# Side-chain requirements of a minibinder against a sulfurtransferase

A methionine lay amid the binding site on the target, a sulfurtransferase from Actinomycetota, presenting a flexible, nonpolar side chain from a helix that also carried charged residues. A 79-residue minibinder was edited against this site in successive steps, each compared with the best design so far, called the reference. All structures and changes in binding described here were predicted by a computational model, and none was observed experimentally.

Target sequence: MNAEISTAELREVLAQGARLIDVREADEYAEAHISGAELMPLSTLPTSIASVGAGPVYVICKSGGRSAMACELMASEGIEATNVSGGMMSWLHEGFEAEFEQ

Starting binder: MSRREQLEELARVLEAALPALIQESPELRRYARRFLRLFRRYGVSIDELEEYIARRKGGAYGRFMRGLMRYIIREFGNQ

In silico complex, binder last:
Amino acid sequence: MNAEISTAELREVLAQGARLIDVREADEYAEAHISGAELMPLSTLPTSIASVGAGPVYVICKSGGRSAMACELMASEGIEATNVSGGMMSWLHEGFEAEFEQ
Amino acid sequence: MSRREQLEELARVLEAALPALIQESPELRRYARRFLRLFRRYGVSIDELEEYIARRKGGAYGRFMRGLMRYIIREFGNQ
């Protein structure tokens, strides 16, 4: 079972310098993303996972599905990863700050 | 049906589930349920299917697909 936190909890840990990985596609990220999130599309993980290291990392996508799959893969590789429940949809619904494309 | 044919069918269903997950397609549930039904029926282990995929597409891809299998089992395996 992979660890999971809410977007409110994510906001707290990010204020403390936590590392966040966004596994959405590049166009989704460009449209709106959390400042400082590392873009690492799920589709690229077979090769890009090598850049993650041991963690800890937090993983976000749009609604939680893609990030849950990413966390399963990371766990199998020995990477400490925590899924962000509700994803960017929850983050934006709560009104938390995001970078938006004009 | 031979073991090789069983593994090939499972791999094809898994390959179809991946883009459905990436695109957040409603088809994901259908592919995932078909995968689990066949996976259980054939008695294939995660390790066996991963090795089959790795032999054909490489170790990194095999491990990636193991992650997808674990995700499907966790999210759709309690019906």

The methionine, M69, initially met L21 from the binder's first helix and F64, L68 and Y71 from its fourth. Around them, binder E24 formed salt bridges with target K62 and R66, binder R63 with target E77, and binder R70 and R74 with target E72.

## 1. R63A+L68F+R70K

The combination R63A+L68F+R70K was predicted to be harmful. In the binder's fourth helix, A63 traded the salt bridge to target E77 for contact with target L73, while F68 stayed against M69 and K70 kept the bridge to target E72. Binder L21 and E24 also lost some packing. No single edit could be blamed.

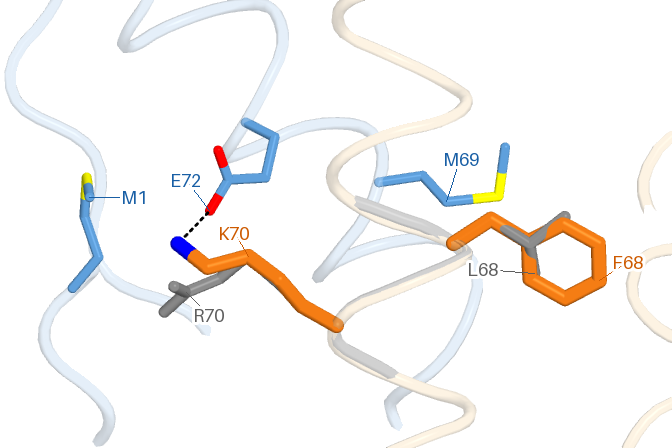
R70K and L68F near target M69 and E72, with the old binder laid onto the new pose, old side chains in gray, new ones in orange and target residues in blue. The close-ups each come from a single predicted structure, whose polar contacts are dashed; the text follows the consensus of the predictions, so the two can differ.

## 2. L68A

L68A weakened predicted binding. Alanine hardly reached target M69, and contacts from binder L21 to target L42 and R66, and from binder F64 to target L45, disappeared. Shortening the leucine apparently loosened the nonpolar interface, and the starting design remained the reference.

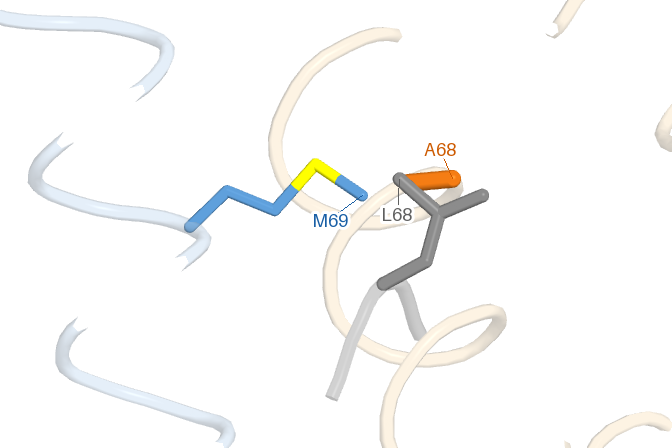
L68A beside target M69.

## 3. F64Y+G67A+L68A

F64Y+G67A+L68A was favored by the calculation and became the reference. Binder Y64, with its added hydroxyl, formed a hydrogen bond to the backbone of target L42 while still lying against P46, M69 and L73. Binder A67 rested on target M69 and E72, which glycine had only grazed, and A68 also met M69, although binder L21 and Y71 shed some contacts. Since L68A alone had been disfavored, the gain probably came from one or both of its companions.

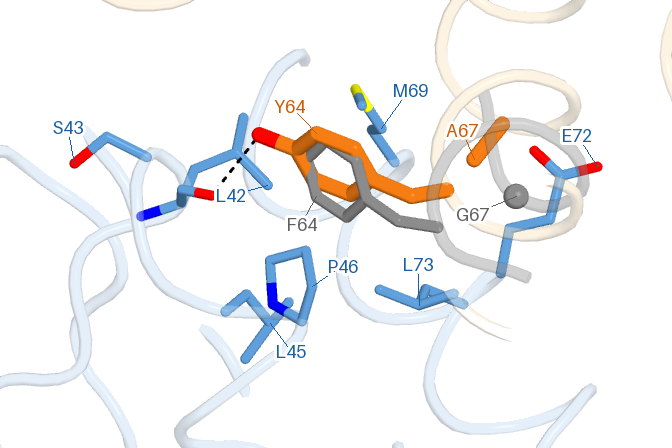
F64Y and G67A among target L42, P46, M69, E72 and L73.

## 4. L21W

L21W produced a large predicted loss. Leucine had reached target M69 from the binder's first helix, but with tryptophan the model could not place the binder reliably. The bulky indole may not have fitted beside the methionine.

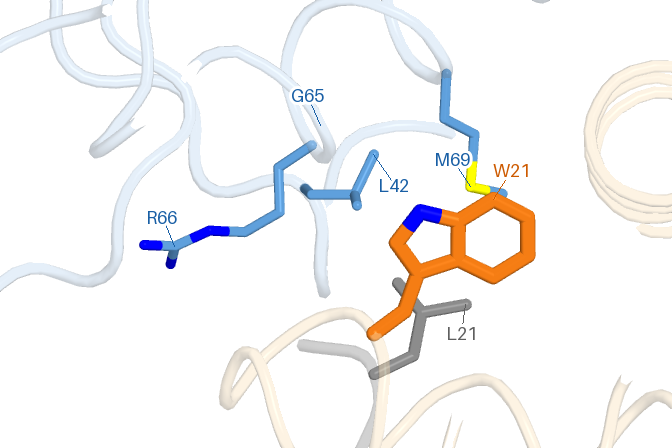
L21W near target L42, G65, R66 and M69.

## 5. Y64N

With Y64N, the design was much less likely to bind, by the model. No dependable bound arrangement emerged. Asparagine can form hydrogen bonds, but it was presumably too short and polar to replace a ring that both covered target P46, M69 and L73 and reached the L42 backbone.

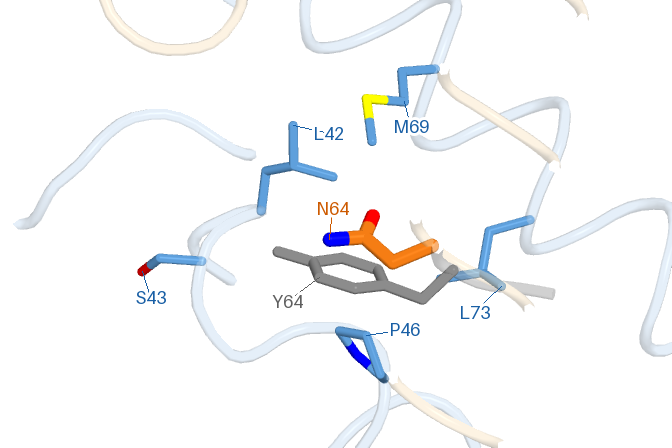
Y64N with target L42, P46, M69 and L73.

## 6. E24K

E24K was strongly disfavored by the calculation. The glutamate, in the loop after the binder's first helix, had formed a salt bridge with target R66. Reversing its charge plausibly turned attraction into repulsion, though the complex was too uncertain to show this.

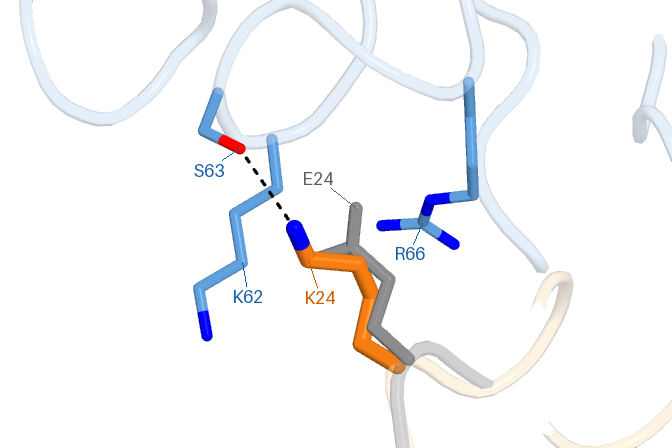
E24K near target K62, S63 and R66.

## 7. R70I

R70I was predicted to be helpful and was carried forward. Isoleucine gave up the salt bridge to target E72 but stayed in contact with that residue, and binder A67 gained contact with target L73. Exposed salt bridges often contribute little because water competes for both charges, so closer nonpolar packing may have outweighed the loss.

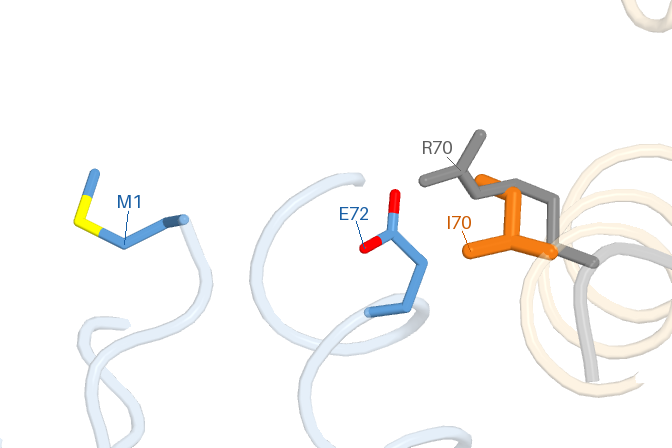
R70I with target M1 and E72.

## 8. F39L

F39L strengthened predicted binding and joined the reference. Neither side chain at this position in the binder's second helix made lasting contact with the target, so the contacts did not explain the gain.

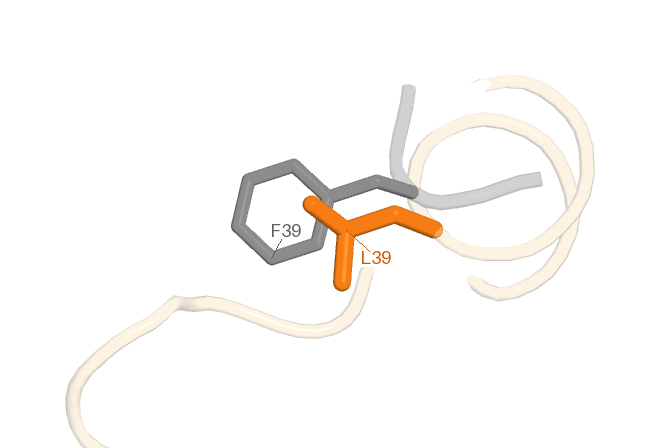
F39L, with no target residue near enough to be drawn.

## 9. Y64F

Y64F made predicted binding much weaker. Phenylalanine lay against target L42, P46 and M69, but the hydrogen bond to the L42 backbone and the contact with L73 were gone. Because only the hydroxyl had been removed, this step suggested that it anchored the ring in a favorable position.

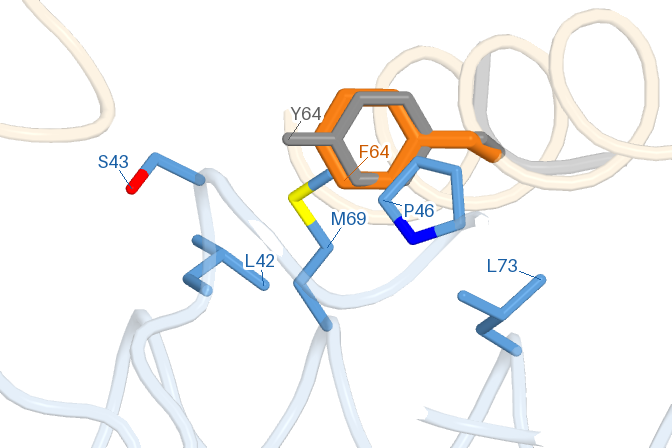
Y64F among target L42, P46, M69 and L73.

## 10. Y64Q

Y64Q was predicted to be very harmful, and the binder had no well-defined placement. Glutamine offered a longer reach than asparagine but still no aromatic surface for target P46, M69 and L73. The position appeared to need the ring and the polar tip together.

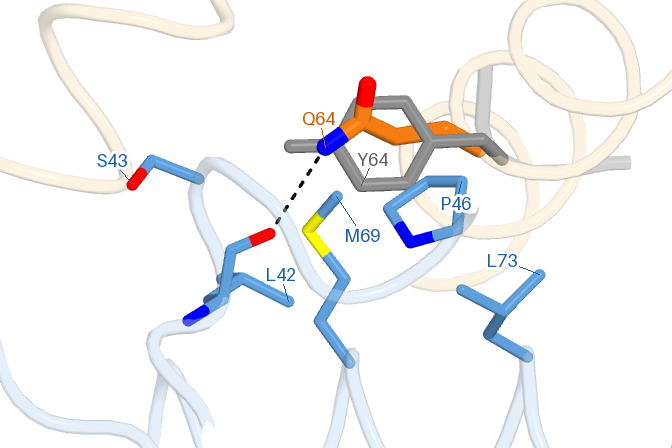
Y64Q near target L42, P46, M69 and L73.

## 11. A67G

A67G brought a large predicted loss. Alanine had fitted against target M69, E72 and L73, whereas glycine only brushed M69, and binder I70 lost its contact with E72. A new hydrogen bond from binder R63 to target S76 and new packing of binder Y64 against target L42 did not compensate. The methyl group probably filled a small space, and may also have steadied the helix, which glycine tends to destabilize.

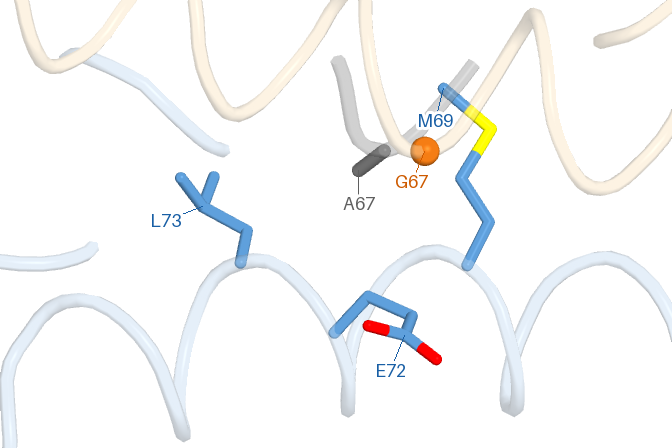
A67G facing target M69, E72 and L73.

## 12. Q6E+V44A+Y64K

Q6E+V44A+Y64K was heavily disfavored by the calculation, which yielded no trustworthy complex. Binder Q6, in the first helix, and V44, in a loop, had made no persistent target contact. Losing the tyrosine's ring and its bond to target L42 was therefore the likeliest cause, in line with the other replacements of Y64, although this step did not isolate it.

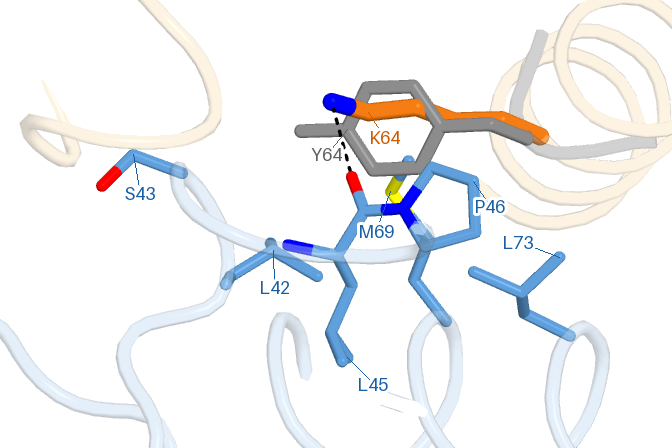
Y64K with target L42, L45, P46, M69 and L73.

## 13. Q23R

Q23R gave a predicted gain and entered the reference. Glutamine, in the binder's first helix, had scarcely met target E25. Arginine lay along it and formed a salt bridge with target D27, while binder I22 gained contact with target L42. A long, positively charged side chain seemed well matched to this acidic patch.

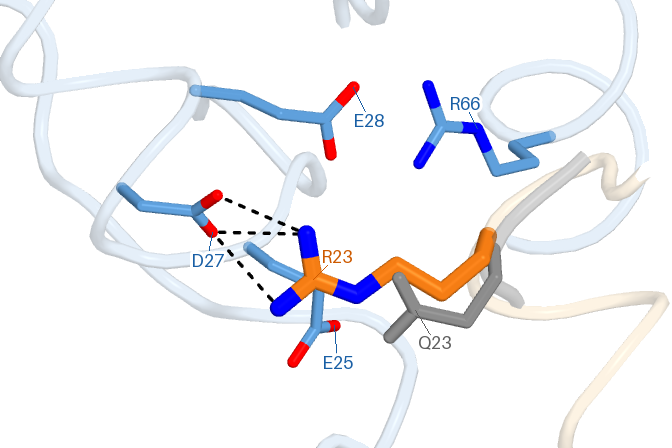
Q23R near target E25, D27, E28 and R66.

## 14. I22K+R63Y+A68I

I22K+R63Y+A68I left the design far less likely to bind, by the model, and its position on the target was unresolved. Binder I22 had touched target E25, L42 and S43 and made a backbone hydrogen bond with R66. A lysine near that arginine, removal of the salt bridge to target E77, or crowding of M69 by binder I68 could each have contributed.

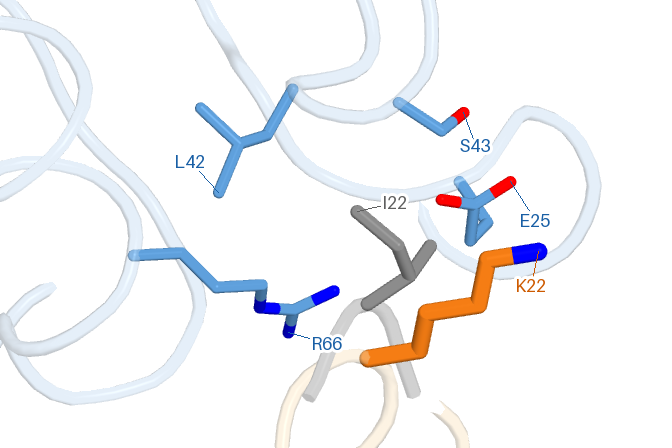
I22K among target E25, L42, S43 and R66.

## 15. L21F

Predicted binding was much weaker with L21F. Phenylalanine still reached target M69, but binder Y71 no longer did, and binder E24 picked up contact with target K62 and a hydrogen bond to S63. Together with the tryptophan result, this suggested that an aromatic ring here disturbed the fit around the methionine.

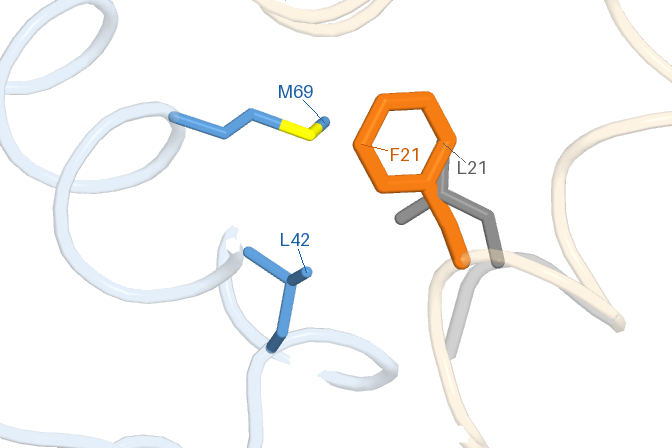
L21F beside target L42 and M69.

## 16. R23I+R63I+Y71F

R23I+R63I+Y71F was predicted to be severely harmful, with no reliable binding geometry. The edits removed the charges that had paired with target D27 and E77, as well as the hydroxyl of a ring lying against target G65 and M69. Weaker charge complementarity was a plausible cause, but the effects could not be separated.

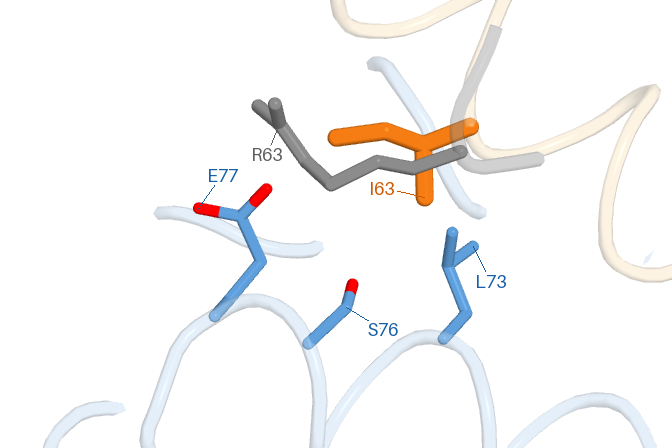
R63I near target L73, S76 and E77.

## 17. I22F+E24Y+A68R

The calculation strongly disfavored I22F+E24Y+A68R and settled on no convincing complex. The edits added bulk beside target L42 and S43, removed the acidic partner of target R66 and introduced a long, charged side chain next to M69. Any of these might have disrupted the interface.

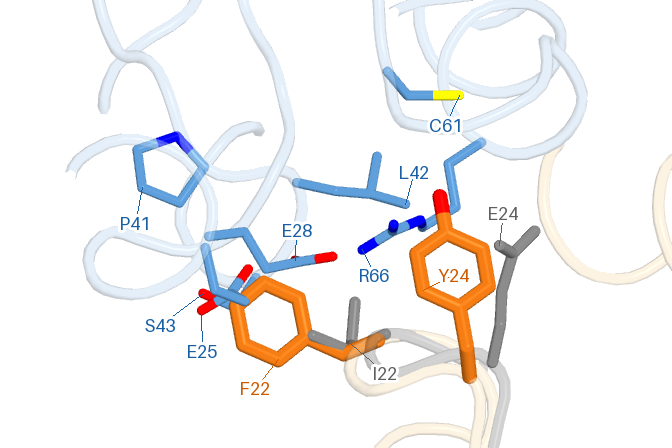
I22F and E24Y near target E25, L42, S43 and R66, with the variant laid onto the earlier design's pose.

## 18. E75T

E75T was predicted to be harmless but brought no clear gain, so it was not kept. The glutamate, in the binder's fourth helix, had only skimmed target G65, and threonine made no consistent contact, as expected of a peripheral position.

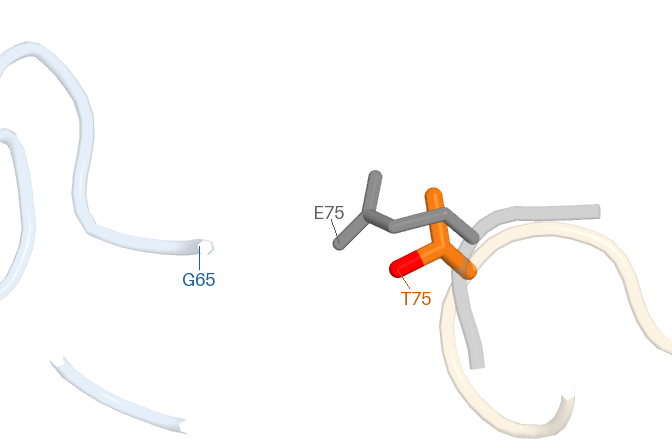
E75T with target G65.

## 19. A67G

A67G, now made in the reference containing R23, again caused a large predicted loss. Glycine made only glancing contact with target M69 and E72 and none with L73, and binder Y71 came away from M69. The added salt bridge to target D27 evidently did not make the methyl group dispensable.

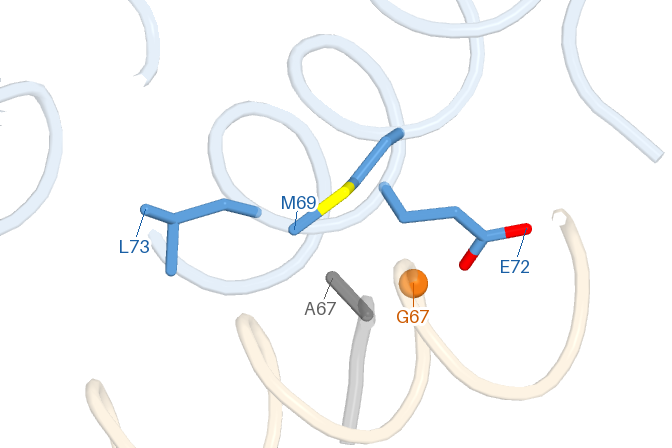
A67G beside target M69, E72 and L73.

## The resulting design and the preferences of the site

The best design was the reference established in step 13, carrying Q23R+F39L+F64Y+G67A+L68A+R70I. Its predicted binding was much stronger than that of the starting binder, and its interface was modelled with confidence.

Final binder: MSRREQLEELARVLEAALPALIRESPELRRYARRFLRLLRRYGVSIDELEEYIARRKGGAYGRYMRAAMIYIIREFGNQ

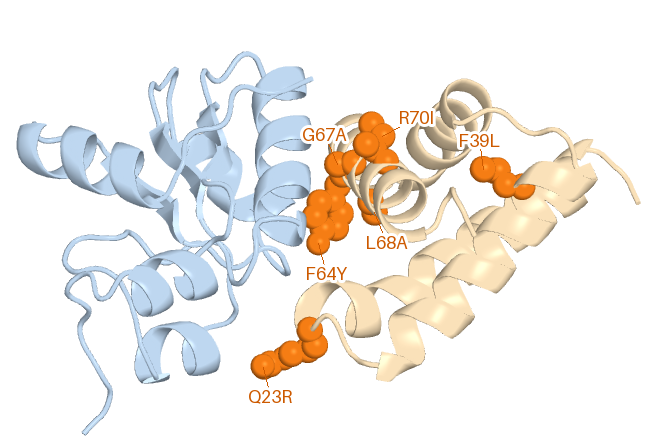
The whole final complex, with the target in pale blue, the binder in pale orange and side chains that differ from the start as orange spheres.

The predictions favored a close nonpolar fit around target M69, supplied by binder L21, Y64, A67, A68 and Y71. The clearest preferences were for tyrosine at 64, combining a ring with a hydrogen bond to the target backbone, for alanine over glycine at 67, and for leucine over aromatic residues at 21. Alanine at 68 was favored only in combination, and binder I22, R63 and Y71 were never edited alone, so their individual importance remained uncertain.

Around this core, the predictions favored a positive charge at binder position 23 for target D27, a negative charge at 24 for target R66, and isoleucine over arginine at 70, even beside target E72. Leucine was also preferred at binder position 39, away from the interface. The changes to avoid, by the model, were aromatic bulk at 21, charge reversal at 24, glycine at 67, and loss of either the ring or the hydroxyl at 64.